# Fitting an antibody Fv to the helical surface of a DUF982 protein

The antibody covered a largely helical surface of its target, a DUF982 domain-containing protein from Alphaproteobacteria. Leucines and a valine lay there among polar and charged side chains, next to a loop bearing lysine, arginine and serine.

Target sequence: MQKNHFEVPVTVKTGNEGDSKVLSSPREASDYLLNGWQGKRSAKHRAALQACHDAVSSGKPAMTARRAFVAAAREADLLVSDKVPG

Starting Fv: VH: QVQLVQSGAEVKKPGASVKVSCKASGYTFTDYAMHWVRQAPGQGLEWVGWIYIDLGKTFYAQKFRGRVTMTRDTSISTAYMELSRLRSDDTAVYYCARGLTPGKVYDYAMDPWGRGTLVTVSS VL: QAVLTQPPSVSGAPGQRVTISCTGSSSNIGGGNFVHWYQQLPGTAPKLLIYENNKRASGVPDRFSGSKSGTSASLAITGLQAEDEADYYCQSIDDDTGDLVFGGGTQLTVL

Modelled complex:
């Protein structure tokens, strides 16, 4: 049974230089895509939003949402880390 | 059989707010996005924003951010758009329009459309 | 202030072919984004005509067709009929803002 959480959190920029936020779930990632997004709202942004919604609403795998989110965040230069912090 | 029934015409003074309703029937309300689009008299179509009904998540056109709020009540299959700090150039017909595809959060094809609600802003 | 540019009007005689252009930019149509078309008959709400560049909505006759190339899209109507007299809008999405954007509309007159 898949849980609706990211197995490895994703860290993203939050607007101020040096500020970051750790996202641990598709729901948190969805909120960031809608409310905290500072980049272009490209096709990857839309795909990430869809995958995060599917994980929250339909129980689709959180890993699929995480992959789509990381791709969008990397494209927008908003990704700080997609690995466990040291 | 799919229907979007909108609330009646409104007359408002500048500075007021208006809340337009859109009651859906004939489909699973929570499976779709709902868009709001306006059309000033004699003018073209202008997108206001959308709400994905299931989660209540919203995205507003840049021009309207800070003045528009979109909500829904799933118990009565009704979507709402509220526009505040009205000006005379907000006079328009406001349409609700359903996203075309079930399950798509960011669905930008729209079918069907409501018949529109005229909002007139005058002093 | 339409983001997508359409001619304000076009006309044709019954039975003829007309085309309606929709010109965008690299941030919308040119970014690989779909184009949709709506028909608005006088005094009525818009109706989806073509979606995803070239797919006809349910009930739309095959004399309506759409295409997209580069930063532009086109709606073609063959076998023009009196009931085709309407306003036509193209629509896409702008990658810079995330906004859905419409063309300014084209008034089709059937002579």
């Amino acid at each position: 049974m898949q849980k609706n959480h990211f197995e490895v959190p994703v860290t993203v920029k939050t607007g101020n230089e040096g500020d970051s936020k750790v996202l641990s779930s598709p729901r948190e990632a969805s909120d960031y895509l809608l409310n905290g997004w500072q980049g272009k709202r490209s096709a990857k942004h839309r795909a990430a939003l869809q995958a995060c919604h599917d994980a929250v609403s339909s129980g689709k795998p959180a890993m699929t949402a995480r992959r789509a989110f990381v791709a969008a965040a990397r494209e927008a230069d908003l990704l700080v880390s997609d690995k466990v912090p040291g | 059989q799919v229907q979007l029934v909108q609330s009646g015409a409104e007359v408002k003074k500048p500075g007021a707010s208006v809340k337009v309703s859109c009651k859906a029937s004939g489909y699973t309300f929570t499976d779709y996005a709902m868009h709001w689009v306006r059309q000033a008299p004699g003018q073209g179509l202008e997108w206001v924003g959308w709400i994905y009904i299931d989660l209540g998540k919203t995205f507003y056109a840049q021009k309207f951010r800070g003045r528009v709020t979109m909500t829904r009540d799933t118990s009565i299959s009704t979507a709402y758009m509220e526009l505040s700090r009205l000006r005379s150039d907000d006079t328009a017909v406001y349409y609700c329009a359903r996203g075309l595809t079930p399950g798509k959060v960011y669905d930008y094809a729209m079918d069907p459309w409501g018949r529109g609600t005229l909002v007139t802003v005058s002093s | 202030q339409a983001v997508l540019t359409q001619p304000p009007s076009v006309s044709g005689a019954p039975g003829q072919r007309v085309t309606i252009s929709c010109t965008g930019s690299s941030s919308n149509i040119g970014g690989g984004n779909f184009v949709h078309w709506y028909q608005q008959l006088p005094g009525t709400a818009p109706k989806l005509l073509i979606y995803e560049n070239n797919k006809r909505a349910s009930g739309v006759p095959d004399r309506f067709s759409g295409s997209k190339s580069g930063t532009s899209a086109s709606l073609a109507i063959t076998g023009l009929q009196a009931e085709d007299e309407a306003d036509y809008y193209c629509q896409s999405i702008d990658d810079d803002t995330g906004d859905l954007v419409f063309g300014g509309g084209t008034q089709l007159t059937v002579l």

All structures and changes in binding were computed from a model, and none was measured. Numbering runs sequentially along each chain. HC and LC mark the antibody's heavy and light chains, and residues without either label belong to the target.

In the starting model, CDR-H2 lay against Leu34, Leu49, His53 and Val56, while CDR-H3 met Arg46, Leu49, Gln50 and His53. The LC faced Lys40, Arg41, Ser42 and Arg46. Each round began from the best design so far, called the parent sequence.

## Round 1: HC Y106W

In terms of predicted binding, HC Y106W was neither a gain nor a loss relative to the parent sequence. In CDR-H3, tryptophan rested against Arg46 and Leu49 just as tyrosine had. The larger ring found no new partner, and the mutation was not kept.

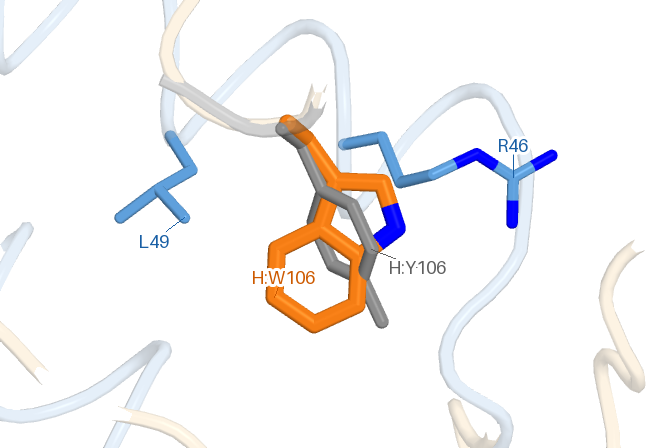
HC Y106W is shown with the old side chain in gray, the new one in orange, and target Arg46 and Leu49 in blue. Throughout, dashed lines are the polar contacts of just the one model drawn; only those that persist from model to model count as bonds in the text.

## Round 2: LC T97K

The model judged LC T97K inconsequential. Threonine at this CDR-L3 position only grazed Arg41, and so did lysine, which probably explains why an added positive charge was tolerated near a basic loop. The parent sequence stood.

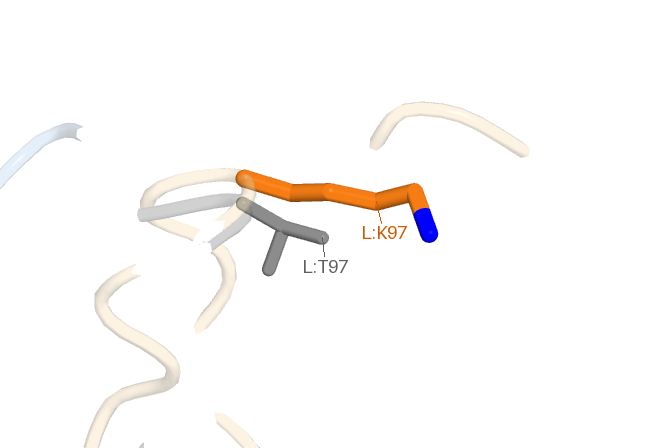
LC T97K is shown with no target residue near enough to draw.

## Round 3: HC Y106F

Taken on its own, HC Y106F appeared binding-neutral in the model. Phenylalanine preserved the packing against Arg46 and Leu49, suggesting that the tyrosine hydroxyl contributed little. HC Tyr106 stayed.

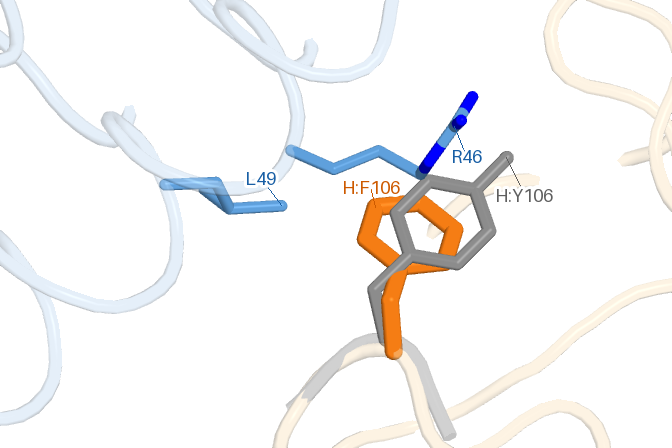
HC Y106F is shown beside target Arg46 and Leu49.

## Round 4: HC Y52V + LC I93M + LC G98N

For predicted binding, HC Y52V + LC I93M + LC G98N was a large step backward. In the parent sequence, HC Tyr52 of CDR-H2 packed against His53 and hydrogen-bonded to it. In CDR-L3, LC Ile93 leaned on Arg46 and LC Gly98 brushed Arg41.

The variant could not be placed reliably on the target and was discarded. Losing the ring beside His53 may have hurt, but the three mutations could not be judged separately.

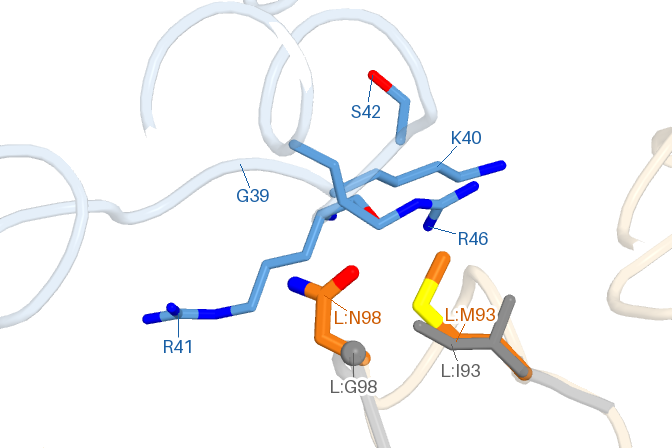
LC G98N and LC I93M are overlaid on the parent's pose, with target Gly39, Lys40, Arg41, Ser42 and Arg46.

## Round 5: LC N33Y

The computed verdict on LC N33Y was strongly detrimental. LC Asn33 in CDR-L1 had hydrogen-bonded to Arg46, whereas the variant gave no dependable binding geometry. A bulky ring may have been unable to replace the compact amide beside that arginine. Asparagine was retained.

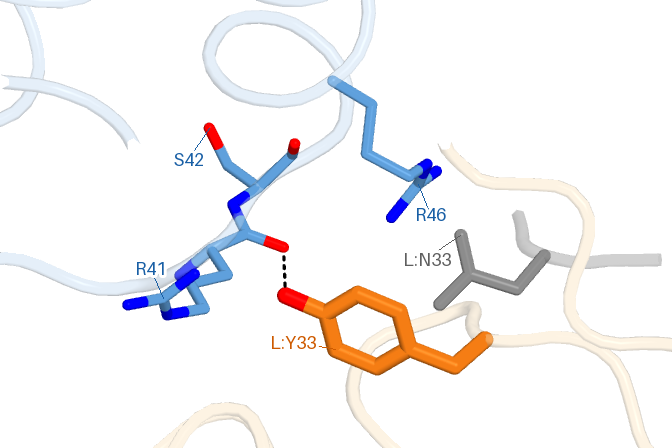
LC N33Y is shown with target Arg41, Ser42 and Arg46.

## Round 6: LC G31A

By itself, LC G31A was predicted to favor binding. Neither glycine nor alanine at this CDR-L1 position touched the target consistently, although LC Asp95 gained packing against Arg41. Alanine restricts backbone freedom and might have steadied the loop, but direct contacts did not explain the gain. The mutation entered the parent sequence.

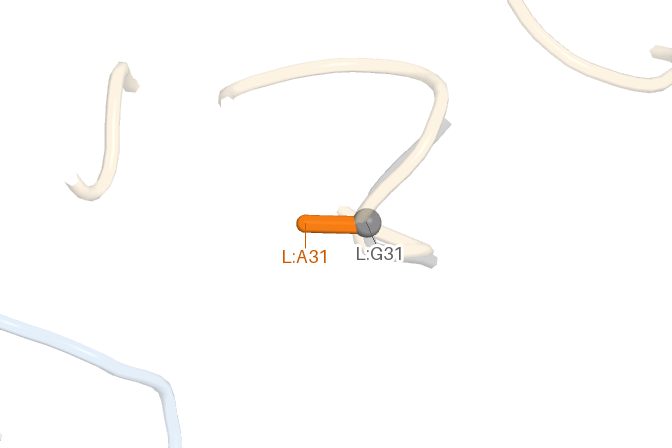
LC G31A is shown with no target residue within drawing range.

## Round 7: LC D95Y

In modelled binding, LC D95Y fell far behind the parent sequence. LC Asp95 in CDR-L3 had formed a salt bridge with Arg46, packed against Arg41 and Ser42, and shared a backbone-to-backbone hydrogen bond with Arg41. With tyrosine, the model found no trustworthy arrangement of the complex. Lost charge, added bulk or both could have been responsible, and the mutation was dropped.

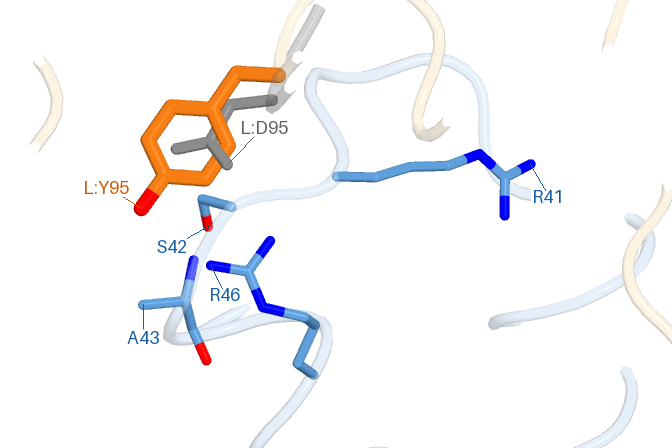
LC D95Y is overlaid on the parent's pose, with target Arg41, Ser42, Ala43 and Arg46.

## Round 8: HC K57Y

The model rated HC K57Y beneficial. Lysine at this CDR-H2 position had made a salt bridge with Asp31 and touched Leu34. Tyrosine gave up the salt bridge but spread across Ser30, Leu34, Leu49 and His53, hydrogen-bonding to Ser30. Nearby, HC Asp54 gained packing and a hydrogen bond with His53, and HC Leu55 reached Ser57.

A broad ring apparently suited this partly hydrophobic patch better than a flexible, charged chain. HC Tyr57 was carried forward alongside LC Ala31.

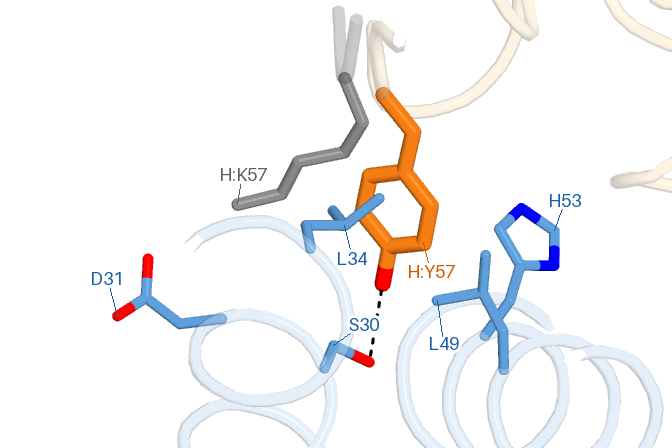
HC K57Y is shown with target Ser30, Asp31, Leu34, Leu49 and His53.

## Round 9: LC D96E

In isolation, LC D96E left predicted binding about the same. The longer acid in CDR-L3 kept the salt bridge to Lys40 and added packing against it, while HC Tyr106 lost touch with Leu49. Either acid seemed able to pair with the flexible lysine, and aspartate remained.

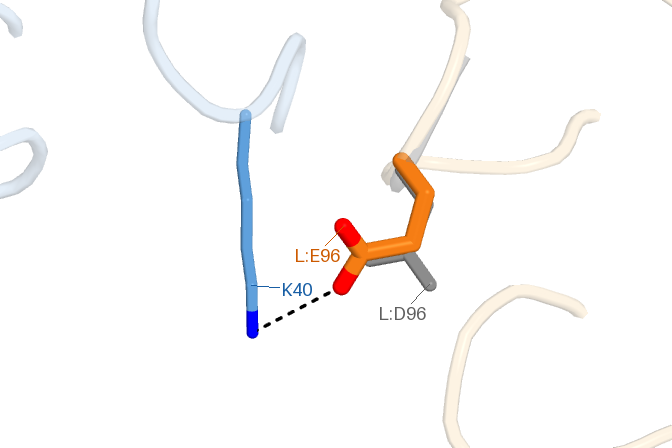
LC D96E is shown beside target Lys40.

## Round 10: HC Y52V + LC I93Y + LC D96E

In terms of computed binding, HC Y52V + LC I93Y + LC D96E was a major setback. HC Val52 scarcely reached His53, where tyrosine had packed. LC Tyr93 still lay against Arg46, and LC Glu96 still paired with Lys40.

Elsewhere, HC Phe59 moved from Arg41 to Leu34 and Leu49, and HC Tyr108 gained a hydrogen bond to Arg46. HC Asp54 lost its hydrogen bond to Ser57, and LC Asp95 its packing against Ser42. Because LC D96E alone had been neutral, suspicion fell on the other two mutations. None was kept.

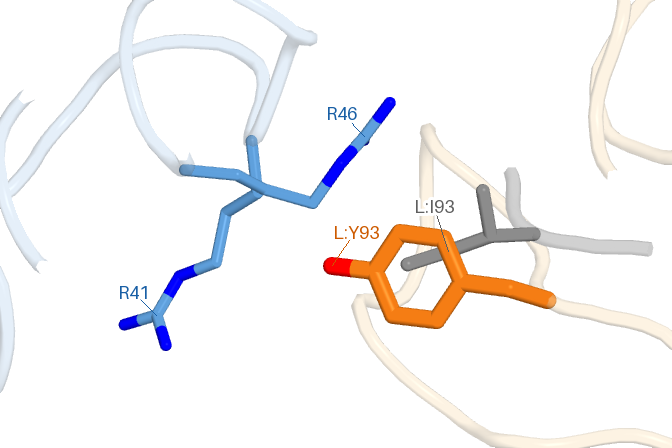
LC I93Y is shown with target Arg41 and Arg46.

## Round 11: HC D54S + HC Y57V + HC Y106N

The variant HC D54S + HC Y57V + HC Y106N was scored as detrimental. HC Ser54 lost the aspartate's hydrogen bonds to His53 and Ser57, and HC Val57 reached only Leu34. HC Asn106 stayed against Arg46 and hydrogen-bonded to its backbone, but let go of Leu49. Each smaller side chain covered less of the helical surface, so any could have contributed. The parent sequence was unchanged.

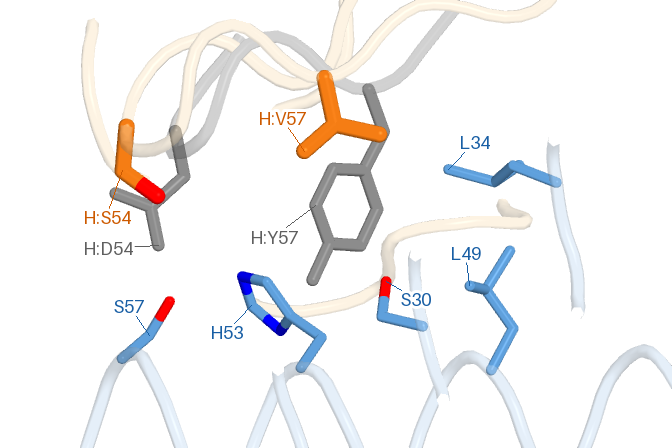
HC Y57V and HC D54S are shown with target Ser30, Leu34, Leu49, His53 and Ser57.

## Round 12: LC D95S

Taken alone, LC D95S was predicted to disfavor binding strongly. Serine preserved the backbone hydrogen bond with Arg41 but lost the Arg46 salt bridge and the packing against Arg41 and Ser42. New packing between LC Asp96 and Lys40 did not compensate.

Since both a small and a large neutral replacement had fared badly, the carboxylate itself probably mattered. LC Asp95 was retained.

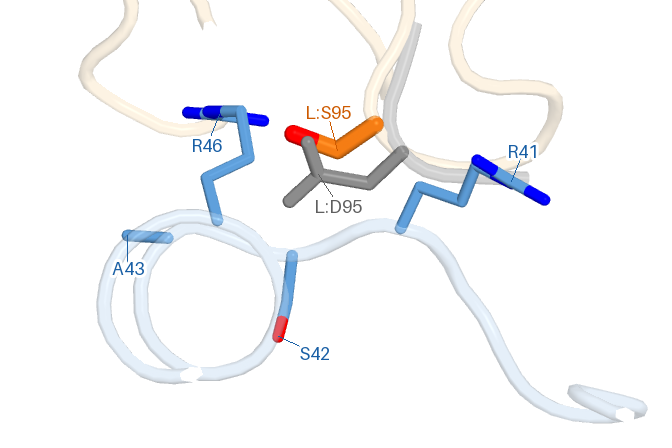
LC D95S is shown with target Arg41, Ser42, Ala43 and Arg46.

## Round 13: HC Y57L + HC K104A + LC D96E

In expected binding, HC Y57L + HC K104A + LC D96E ranked far below the parent sequence. HC Leu57 touched only Leu34, while HC Asp54 lost its hold on His53 and HC Leu55 withdrew from Ser57. In CDR-H3, HC Ala104 skimmed Gln50 as lysine had. LC Glu96 packed against Lys40 and kept the salt bridge.

The missing aromatic ring was the likeliest cause, although this round did not isolate it. The variant was set aside.

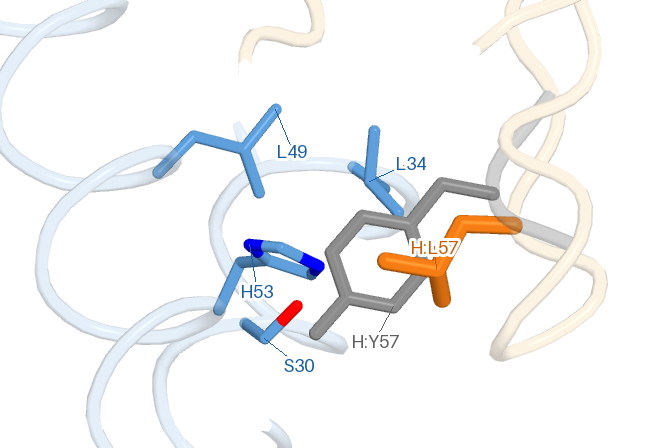
HC Y57L is shown with target Ser30, Leu34, Leu49 and His53.

## Round 14: HC Y57F

The computed effect of HC Y57F was inconsequential. Phenylalanine lost the hydrogen bond to Ser30 yet still covered Ser30, Leu34, Leu49 and His53. This implied that tyrosine's advantage over lysine came mainly from its ring. The parent sequence kept tyrosine.

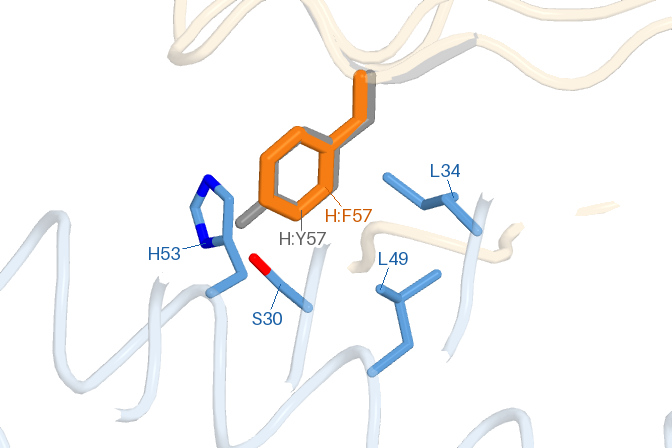
HC Y57F is shown with target Ser30, Leu34, Leu49 and His53.

## Round 15: HC Y57F + HC Y106W + HC Y108T

Taken together, HC Y57F + HC Y106W + HC Y108T appeared to favor binding in the model. HC Phe57 again kept the ring's packing without the Ser30 hydrogen bond. HC Trp106 now reached His45 as well as Arg46 and Leu49. At HC position 108 in CDR-H3, neither tyrosine nor threonine made lasting contact with the target.

The first two mutations had each been neutral alone, though HC Y106W was tested in an earlier parent sequence. Threonine may have let the tryptophan settle differently, but the gain could be assigned only to the combination. All three were kept.

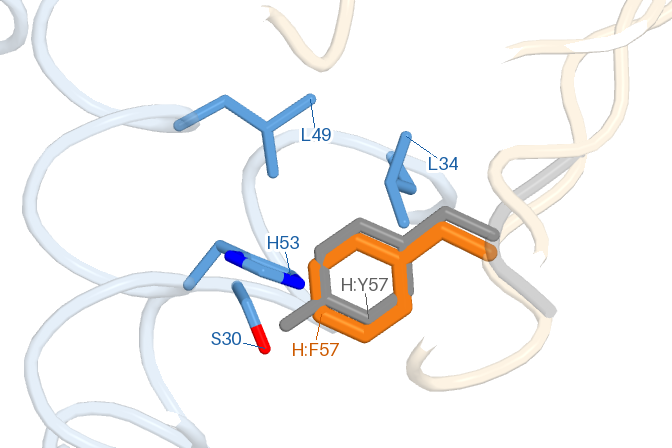
HC Y57F from this combination is shown with target Ser30, Leu34, Leu49 and His53.

## The resulting design

The best design carried LC G31A + HC K57F + HC Y106W + HC Y108T and was predicted to bind far better than the starting Fv.

Final Fv: VH: QVQLVQSGAEVKKPGASVKVSCKASGYTFTDYAMHWVRQAPGQGLEWVGWIYIDLGFTFYAQKFRGRVTMTRDTSISTAYMELSRLRSDDTAVYYCARGLTPGKVWDTAMDPWGRGTLVTVSS VL: QAVLTQPPSVSGAPGQRVTISCTGSSSNIGAGNFVHWYQQLPGTAPKLLIYENNKRASGVPDRFSGSKSGTSASLAITGLQAEDEADYYCQSIDDDTGDLVFGGGTQLTVL

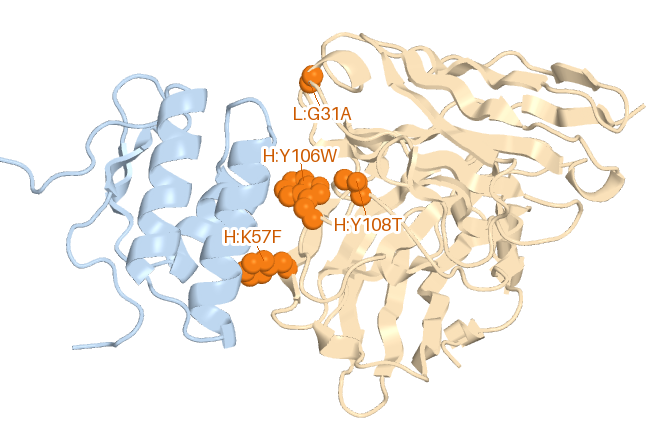
The final complex is shown with the target in pale blue, the antibody in pale orange, and side chains that differ from the start as orange spheres.

## What the predictions favored

On the helices, the predictions favored broad aromatic side chains. Phenylalanine or tyrosine at HC 57 spanned Ser30, Leu34, Leu49 and His53, and tyrosine, phenylalanine or tryptophan at HC 106 covered Arg46 and Leu49. The best design paired HC Trp106 with HC Thr108 and kept LC Ala31, which helped without steady target contact. HC Tyr52 and HC Asp54 engaged His53, and LC Ile93 met Arg46, but these were changed only in combinations, all unfavorable. HC Trp50, HC Leu55, HC Phe59, HC Gly103 and HC Val105 also lined the interface and were never varied.

At the basic patch, the predictions favored compact polar and acidic partners: LC Asp95 and LC Asn33 for Arg46, and either acid at LC 96 for Lys40. They argued against removing the charge at LC 95, placing a bulky ring at LC 33 and, less directly, using an aliphatic side chain at HC 57.